Researcher: The target is a DUF6292 domain-containing protein from Pseudonocardiaceae.

Target sequence: MRPLALALQSYVHAVADAVGVPHDATMCEVTDTATAYLALSRRHPERPEQDLMLLWSEGQGWSVAVETAPTATPVLIARLGGDPVPPPHTVARFVTDAIAHPGARRLVALPRPVDRPGLIERMERCSSPR

Starting minibinder: MKKPFVVIIKEKGSDEILRVFRQKTKEEALRGIKEAVETIPPDLLLLIILAKPGAPPDSNIKGIYLRPDGESELSPELREVLQ

Folding the sequences together gives this model.
């Protein structure tokens, strides 16, 4: 297993614990890019029939999005910005704020660039090894 | 209702997610992939991932899809739907 894939999975599970998502509702994939997905069990307050999801990518960091049809681009409601690998409690607060204040100006912030060794280091420091 | 299959479609070499959706069955997810790809510009080189969250990472169905004439690196399930 690739080192980034292991670190990302552990980190995403720590984030899942903080946001109240079971580990079996998370997904990670590492190819030439790295991506993660968490199924939030919450609804958009302005679109109550649509589920929310939490997305991560190594170049864009954390985002909250609304699940859309297969033929549609994801609809982002917020982007965290800043540190691409913040502490899990920071991600949990971000999700809570995004749901409580939909339509805030959170879509313009991009995370600082971090190379893969730096991502692994930060992910391992945030994880809860067993 | 539970939709345990997740599809992510990205441009290869990019962090930009082009499509992300859930479906109740693998067959519906594969059909959704075909529909999604038909709406994406054909000159983009795609990385397609179909996963059941919580399953082992090596169980993900994935492929690199090159259109219109290229031979792609597709798992059998993706090849059958896209070709």
């Amino acid at each position: 297993m690739r080192p980034l894939a292991l670190a990302l999975q552990s980190y995403v599970h720590a984030v899942a614990d903080a946001v109240g998502v079971p580990h079996d509702a998370t997904m990670c994939e590492v190819t030439d890019t790295a991506t993660a997905y968490l199924a939030l069990s919450r609804r958009h307050p302005e679109r109550p029939e649509q589920d929310l999801m939490l997305l991560w990518s190594e170049g864009q960091g954390w985002s909250v999005a609304v699940e859309t049809a297969p033929t549609a681009t994801p609809v982002l409601i917020a982007r965290l910005g800043g540190d691409p690998v913040p502490p899990p409690h920071t991600v949990a607060r971000f999700v809570t704020d995004a749901i409580a204040h939909p339509g805030a100006r959170r879509l313009v912030a991009l995370p600082r660039p971090v190379d893969r060794p730096g991502l692994i280091e930060r992910m391992e420091r945030c994880s809860s090894p067993r | 209702m539970k939709k345990p299959f997740v599809v992510i479609i990205k441009e290869k070499g990019s962090d930009e997610i082009l499509r992300v959706f859930r479906q109740k069955t693998k067959e519906e997810a594969l059909r959704g992939i075909k529909e999604a790809v038909e709406t994406i510009p054909p000159d983009l080189l795609l990385l397609i991932i179909l996963a059941k969250p919580g399953a082992p990472p090596d169980s993900n169905i994935k492929g690199i899809y090159l259109r219109p004439d290229g031979e792609s690196e597709l798992s059998p399930e993706l090849r059958e739907v896209l070709q």

Modeller: Every structure and binding outcome here is computed, and none has been measured.

Researcher: Take a binder mutant with valine in place of Ile8, glutamine in place of Ala36 and tyrosine in place of Pro53. On the target, Ile8 touches Met27, Ala36 grazes Pro70 and Thr71, and Pro53 rests on Ala25, Thr26 and Met27.

Modeller: Predicted binding is weaker, so the start remains the running best. Val8 trades target Met27 for Tyr37, Gln36 meets Pro70, and Tyr53 extends to Tyr37 and Ala39. These contacts don't single out a cause.

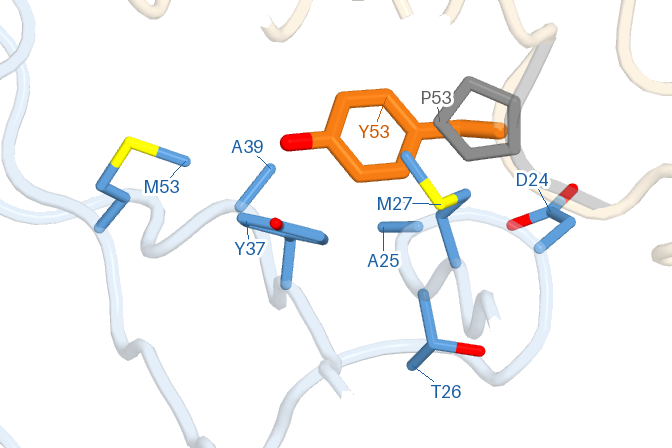
Tyrosine in place of Pro53 near Ala25, Met27 and Tyr37, with the old side chain gray, the new one orange and target residues blue. Only one of the repeated predictions is pictured each time, with dashes for its possible hydrogen bonds; some don't hold up in repeat predictions, and the text doesn't count them.

Researcher: What about glutamine in place of Arg22 and glutamate in place of Lys62? Arg22 forms salt bridges with target Asp51 and Glu67, and Lys62 with Glu29.

Modeller: Predicted binding hardly changes, so neither stays. Gln22 keeps a hydrogen bond to target Tyr37, but those bridges vanish and Glu62 faces a like charge. A new bridge from binder Lys3 to Glu67 may compensate.

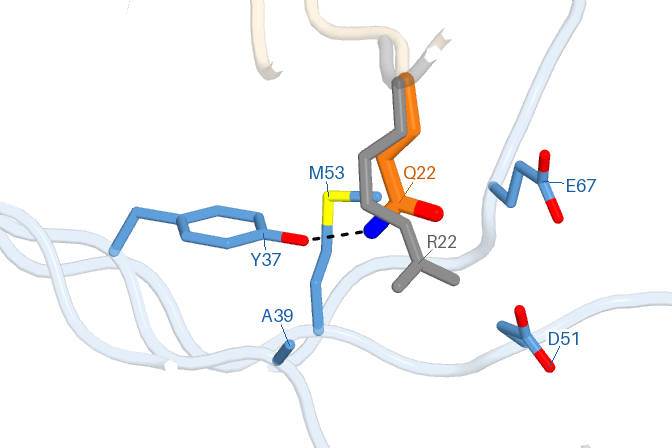
Glutamine in place of Arg22, by target Tyr37, Asp51 and Glu67.

Researcher: And aspartate in place of Lys2, serine in place of Asp15 and tryptophan in place of Phe21? Lys2 has no steady partner, Asp15 lies against target Ser57, Glu58 and Gly59, and Phe21 against Pro70.

Modeller: The predicted effect is neutral, and we keep the start. Ser15 removes a like charge near target Glu58 and hydrogen-bonds to Gln60, while Trp21 stays on Pro70. Binder Arg22 loses its bond to Tyr37, possibly offsetting any gain.

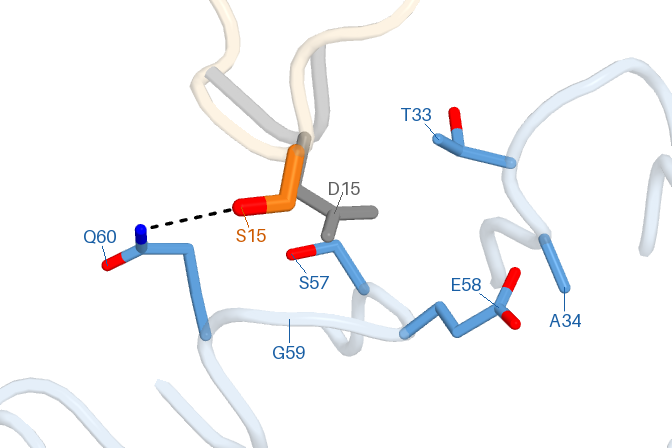
Serine in place of Asp15, near target Ser57, Glu58 and Gln60.

Researcher: Consider arginine in place of Lys12, phenylalanine in place of Arg19 and glutamate in place of Lys62. The lysines pair with target Asp32 and Glu29, and Arg19 hydrogen-bonds to Thr71's backbone.

Modeller: This is predicted to weaken binding and is dropped. Arg12 preserves its salt bridge, while Glu62 again faces Glu29. Phe19 covers target Pro70 to Ala72 but its ring cannot make the hydrogen bond, a plausible contributor.

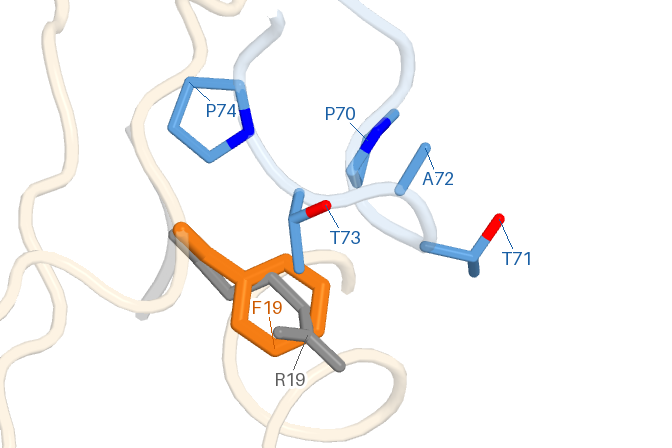
Phenylalanine in place of Arg19, beside target Pro70, Thr71 and Ala72.

Researcher: How does tryptophan in place of Phe21, which touches target Pro70, fare alone?

Modeller: It leaves predicted binding about level and isn't adopted. The larger ring meets the same proline, which apparently offers little more surface to cover.

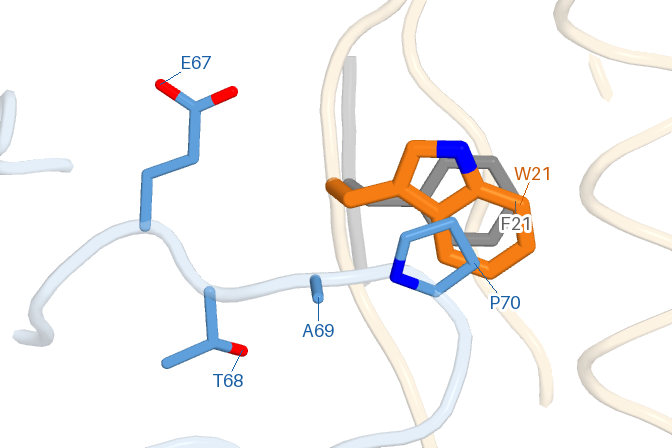
Tryptophan in place of Phe21, next to target Pro70.

Researcher: Suppose we put tryptophan in place of Lys10, leucine in place of Phe21 and lysine in place of Leu47. Lys10 hydrogen-bonds to target Thr33 and Thr35, Phe21 touches Pro70, and Leu47 touches Thr31.

Modeller: Predicted binding is similar, so the running best stands. Trp10 lies against Thr35 without those bonds, and Leu21 still reaches Pro70. Lys47 bonds to Thr31 and Thr33's backbone, perhaps balancing the loss.

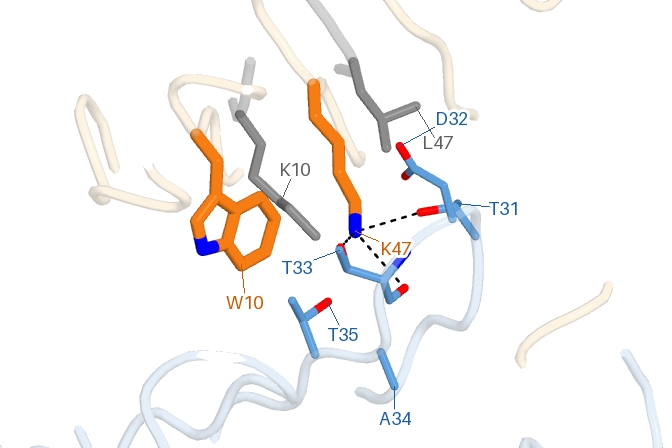
Lysine in place of Leu47 and tryptophan in place of Lys10, along target Thr31 to Thr35.

Researcher: What of arginine in place of Glu16, which has no steady contact, and tyrosine in place of Val20, which sits against target Tyr37, Met53, Leu55 and Pro74?

Modeller: The predicted effect is negative, and both are discarded. Arg16 finds no partner, and Tyr20 has the same neighbours as valine. Its bulk may crowd this hydrophobic patch, since binder Lys10 and Asp15 also lose contacts.

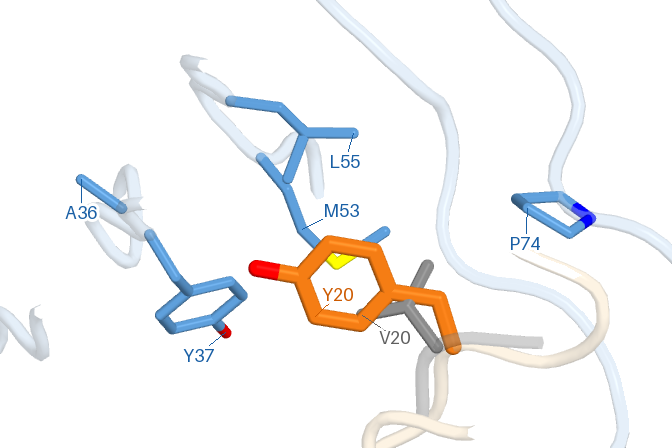
Tyrosine in place of Val20, among target Tyr37, Met53, Leu55 and Pro74.

Researcher: And threonine in place of Ser14, a loop residue that just brushes target Thr33?

Modeller: Predicted binding is stronger, making this the running best. Thr14's backbone hydrogen-bonds to target Gln60, and binder Asp15 gains a bond to Thr33, though some other contacts fade. The branched side chain may favor a better-fitting loop shape.

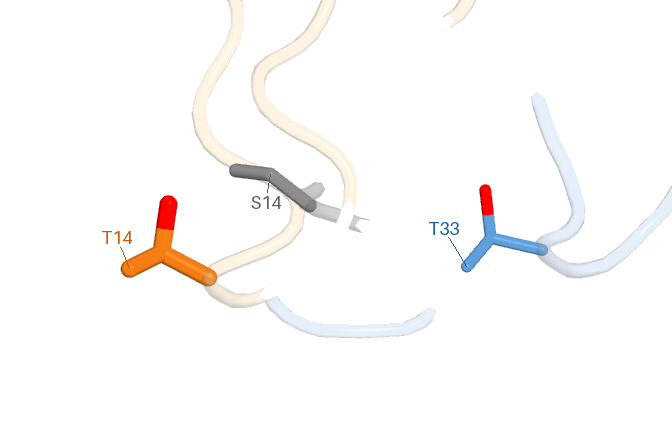
Threonine in place of Ser14, near target Thr33.

Researcher: On that design, take lysine in place of Glu11, lysine in place of Gln23 and leucine in place of Pro53. Glu11 has no steady partner, Gln23 grazes target Pro70, and Pro53 now touches Ala25, Thr26 and Tyr37.

Modeller: Together they are predicted to strengthen binding, and all carry forward. Leu53 adds target Met27, while the lysines gain no contacts. Both hydrophobic fit and added positive charge near an acidic surface could help, and their shares can't be separated.

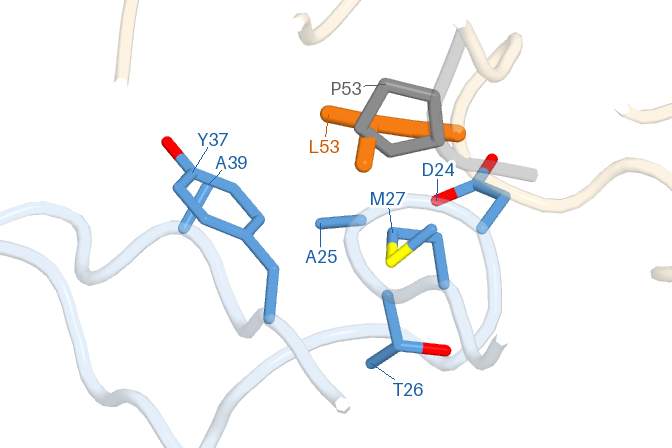
Leucine in place of Pro53, with target Ala25, Thr26, Met27 and Tyr37.

Researcher: What about phenylalanine in place of Leu18, which skims target Ala72 to Pro74, and glutamate in place of Pro68, which has no steady contact?

Modeller: The predicted effect is positive, so both join the running best. Phe18's backbone hydrogen-bonds to target Thr73, and binder Arg19 bonds to Thr71's backbone. Neither new side chain makes a steady contact, so the benefit may be indirect.

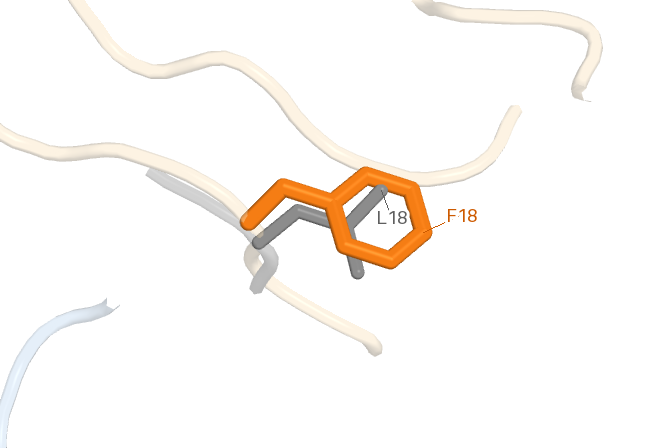
Phenylalanine in place of Leu18, with no target residue close enough to draw.

Researcher: How about methionine in place of Leu47, against target Thr31?

Modeller: Predicted binding holds steady, and leucine stays. Met47 meets the same threonine, so one hydrophobic side chain seems to serve as well as the other.

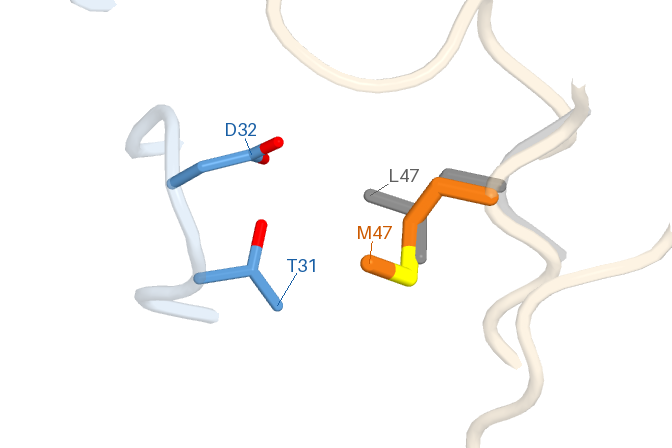
Methionine in place of Leu47, by target Thr31 and Asp32.

Researcher: Take alanine in place of Glu35 and valine in place of Ala51, which touch target Thr71 and Met27 respectively.

Modeller: The pair is predicted to weaken binding and is set aside. Ala35 scarcely reaches Thr71. Val51 still meets Met27, but binder Gly54 shifts its backbone bond from target Thr26 to Asp24, and Asn60 loses Cys28. The extra bulk may displace this stretch.

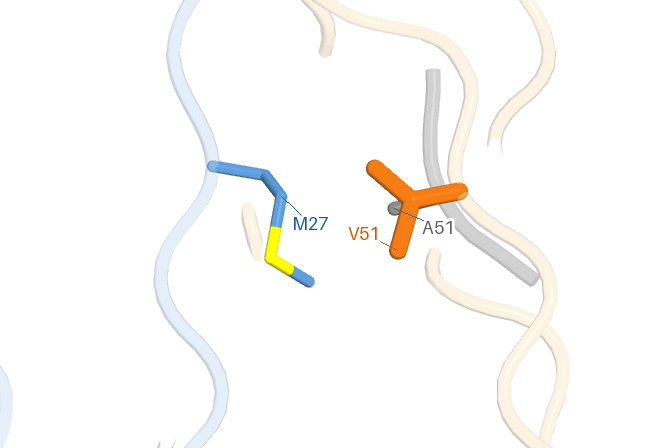
Valine in place of Ala51, against target Met27.

Researcher: And phenylalanine in place of Met1, phenylalanine in place of Ile8 and isoleucine in place of Pro57? Met1 touches target Ala25, Ile8 lightly contacts Met27, Thr35 and Tyr37, and Pro57 rests on Cys28.

Modeller: Predicted binding is weaker, so none is kept. Phe1 stays on Ala25, Phe8 presses against its target neighbours plus Leu55, and Ile57 adds Ala5 and Gln9. The broader contact doesn't explain the decline.

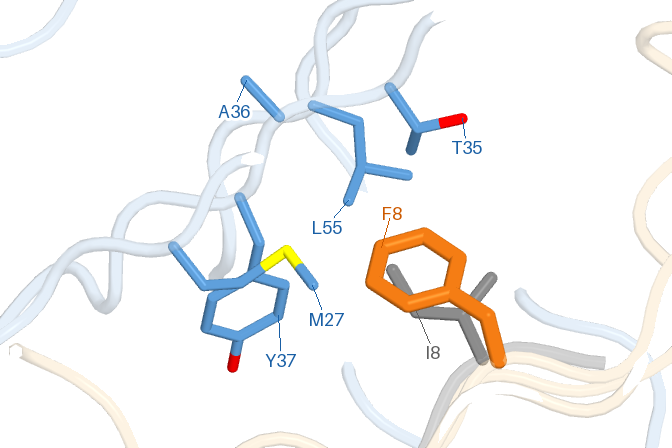
Phenylalanine in place of Ile8, amid target Met27, Thr35, Tyr37 and Leu55.

Researcher: What does lysine in place of Leu47, at target Thr31, do by itself?

Modeller: The predicted effect is negligible, and leucine remains. Lys47 hydrogen-bonds to Thr31 and forms a salt bridge with Asp32, but these may only repay the cost of shedding water.

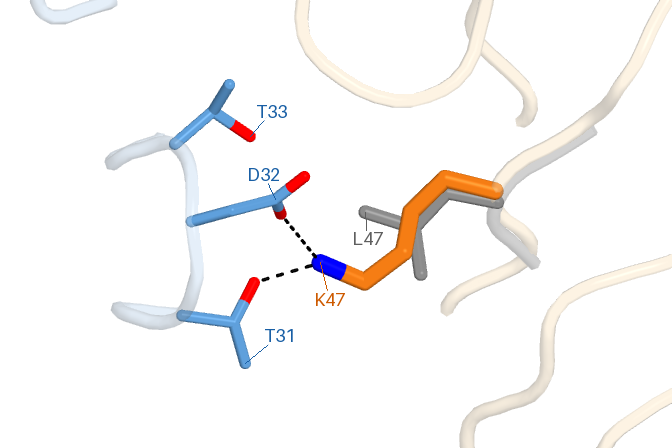
Lysine in place of Leu47, near target Thr31 and Asp32.

Researcher: And arginine in place of Lys3, which only just reaches target Asp51?

Modeller: The running best stays, as predicted binding is much the same. Arg3 bridges to target Asp51 and Glu67, which already pair with binder Arg22 and may gain little from another partner.

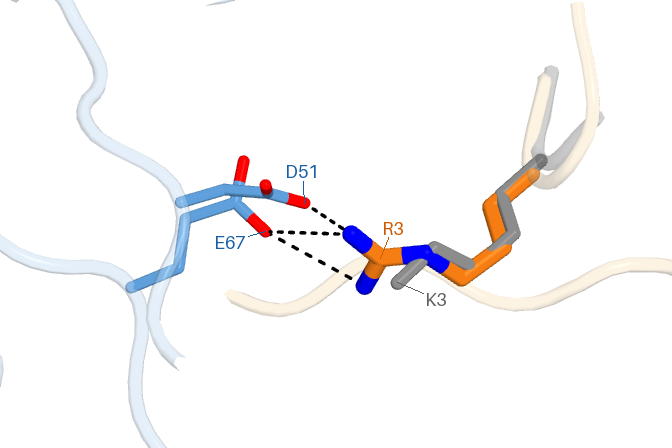
Arginine in place of Lys3, with target Asp51 and Glu67.

Researcher: Consider lysine in place of Arg19 and glutamate in place of Leu53. Arg19 lies along target Pro70 to Thr73, making hydrogen bonds, and Leu53 covers Ala25, Thr26, Met27 and Tyr37.

Modeller: Predicted binding is far weaker, and the mutant is rejected. Lys19 still bonds to the target backbone but loses the packing and the Thr73 bond. Glu53 gives up Thr26 and Met27 and puts a charge on a largely nonpolar patch. Either could be costly.

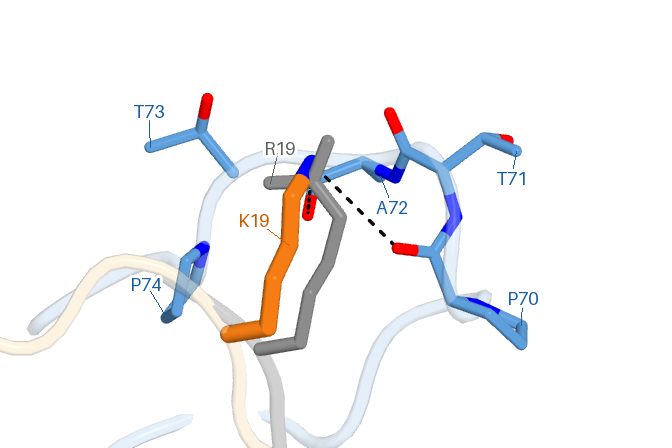
Lysine in place of Arg19, along target Pro70 to Thr73.

Researcher: What about isoleucine in place of Phe21, which rests on target Pro70, and tryptophan in place of Lys23, which grazes it?

Modeller: Predicted binding barely moves, so neither is taken up. Both new side chains contact Pro70, and Ile21 adds Ala69, but binder Ala36 loses Pro70. The contact seems merely redistributed.

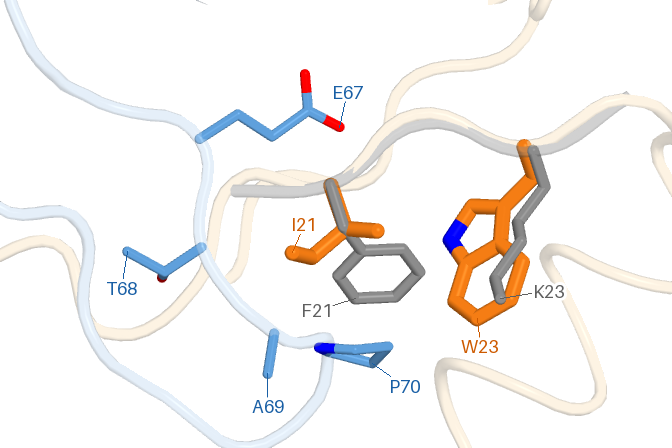
Isoleucine in place of Phe21 and tryptophan in place of Lys23, near target Ala69 and Pro70.

Researcher: Which design is best overall?

Modeller: The one carrying the substitutions Lys11, Thr14, Phe18, Lys23, Leu53 and Glu68. Its predicted binding is far stronger than the start's, with a confidently modelled interface.

Final sequence: MKKPFVVIIKKKGTDEIFRVFRKKTKEEALRGIKEAVETIPPDLLLLIILAKLGAPPDSNIKGIYLREDGESELSPELREVLQ

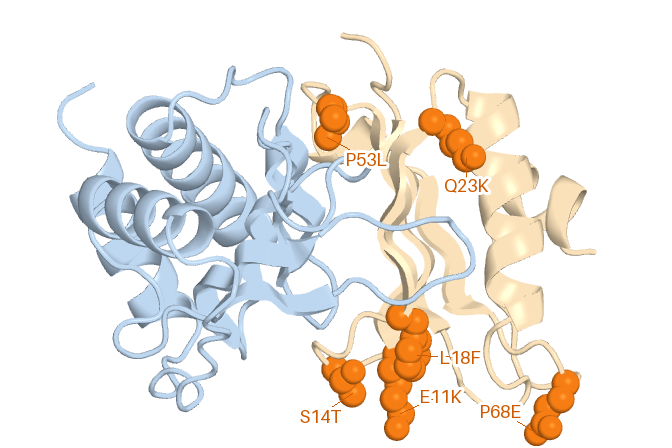
The final complex, target pale blue and binder pale orange, with side chains that differ from the start as orange spheres.

Researcher: What does this target want from a binder?

Modeller: The predictions favor moderately sized hydrophobic side chains on its nonpolar face: binder Val20 against target Tyr37, Met53 and Pro74, Leu53 across Ala25 to Met27, and a small Ala51 at Met27. They also favor Arg19 along the target's Pro70 to Thr73 loop and threonine at binder position 14, the only gain isolated to one substitution.

Binder Lys12, Arg22 and Lys62 meet target acids, though replacing the last two together is tolerated and extra salt bridges bring no clear predicted gain. Position 21 accepts various hydrophobic residues, and position 47 takes leucine, methionine or lysine.

The predictions argue against extra bulk at binder positions 8, 20 and 51, tyrosine or glutamate at 53, and replacing Arg19, though each warning comes from a mutant with several substitutions.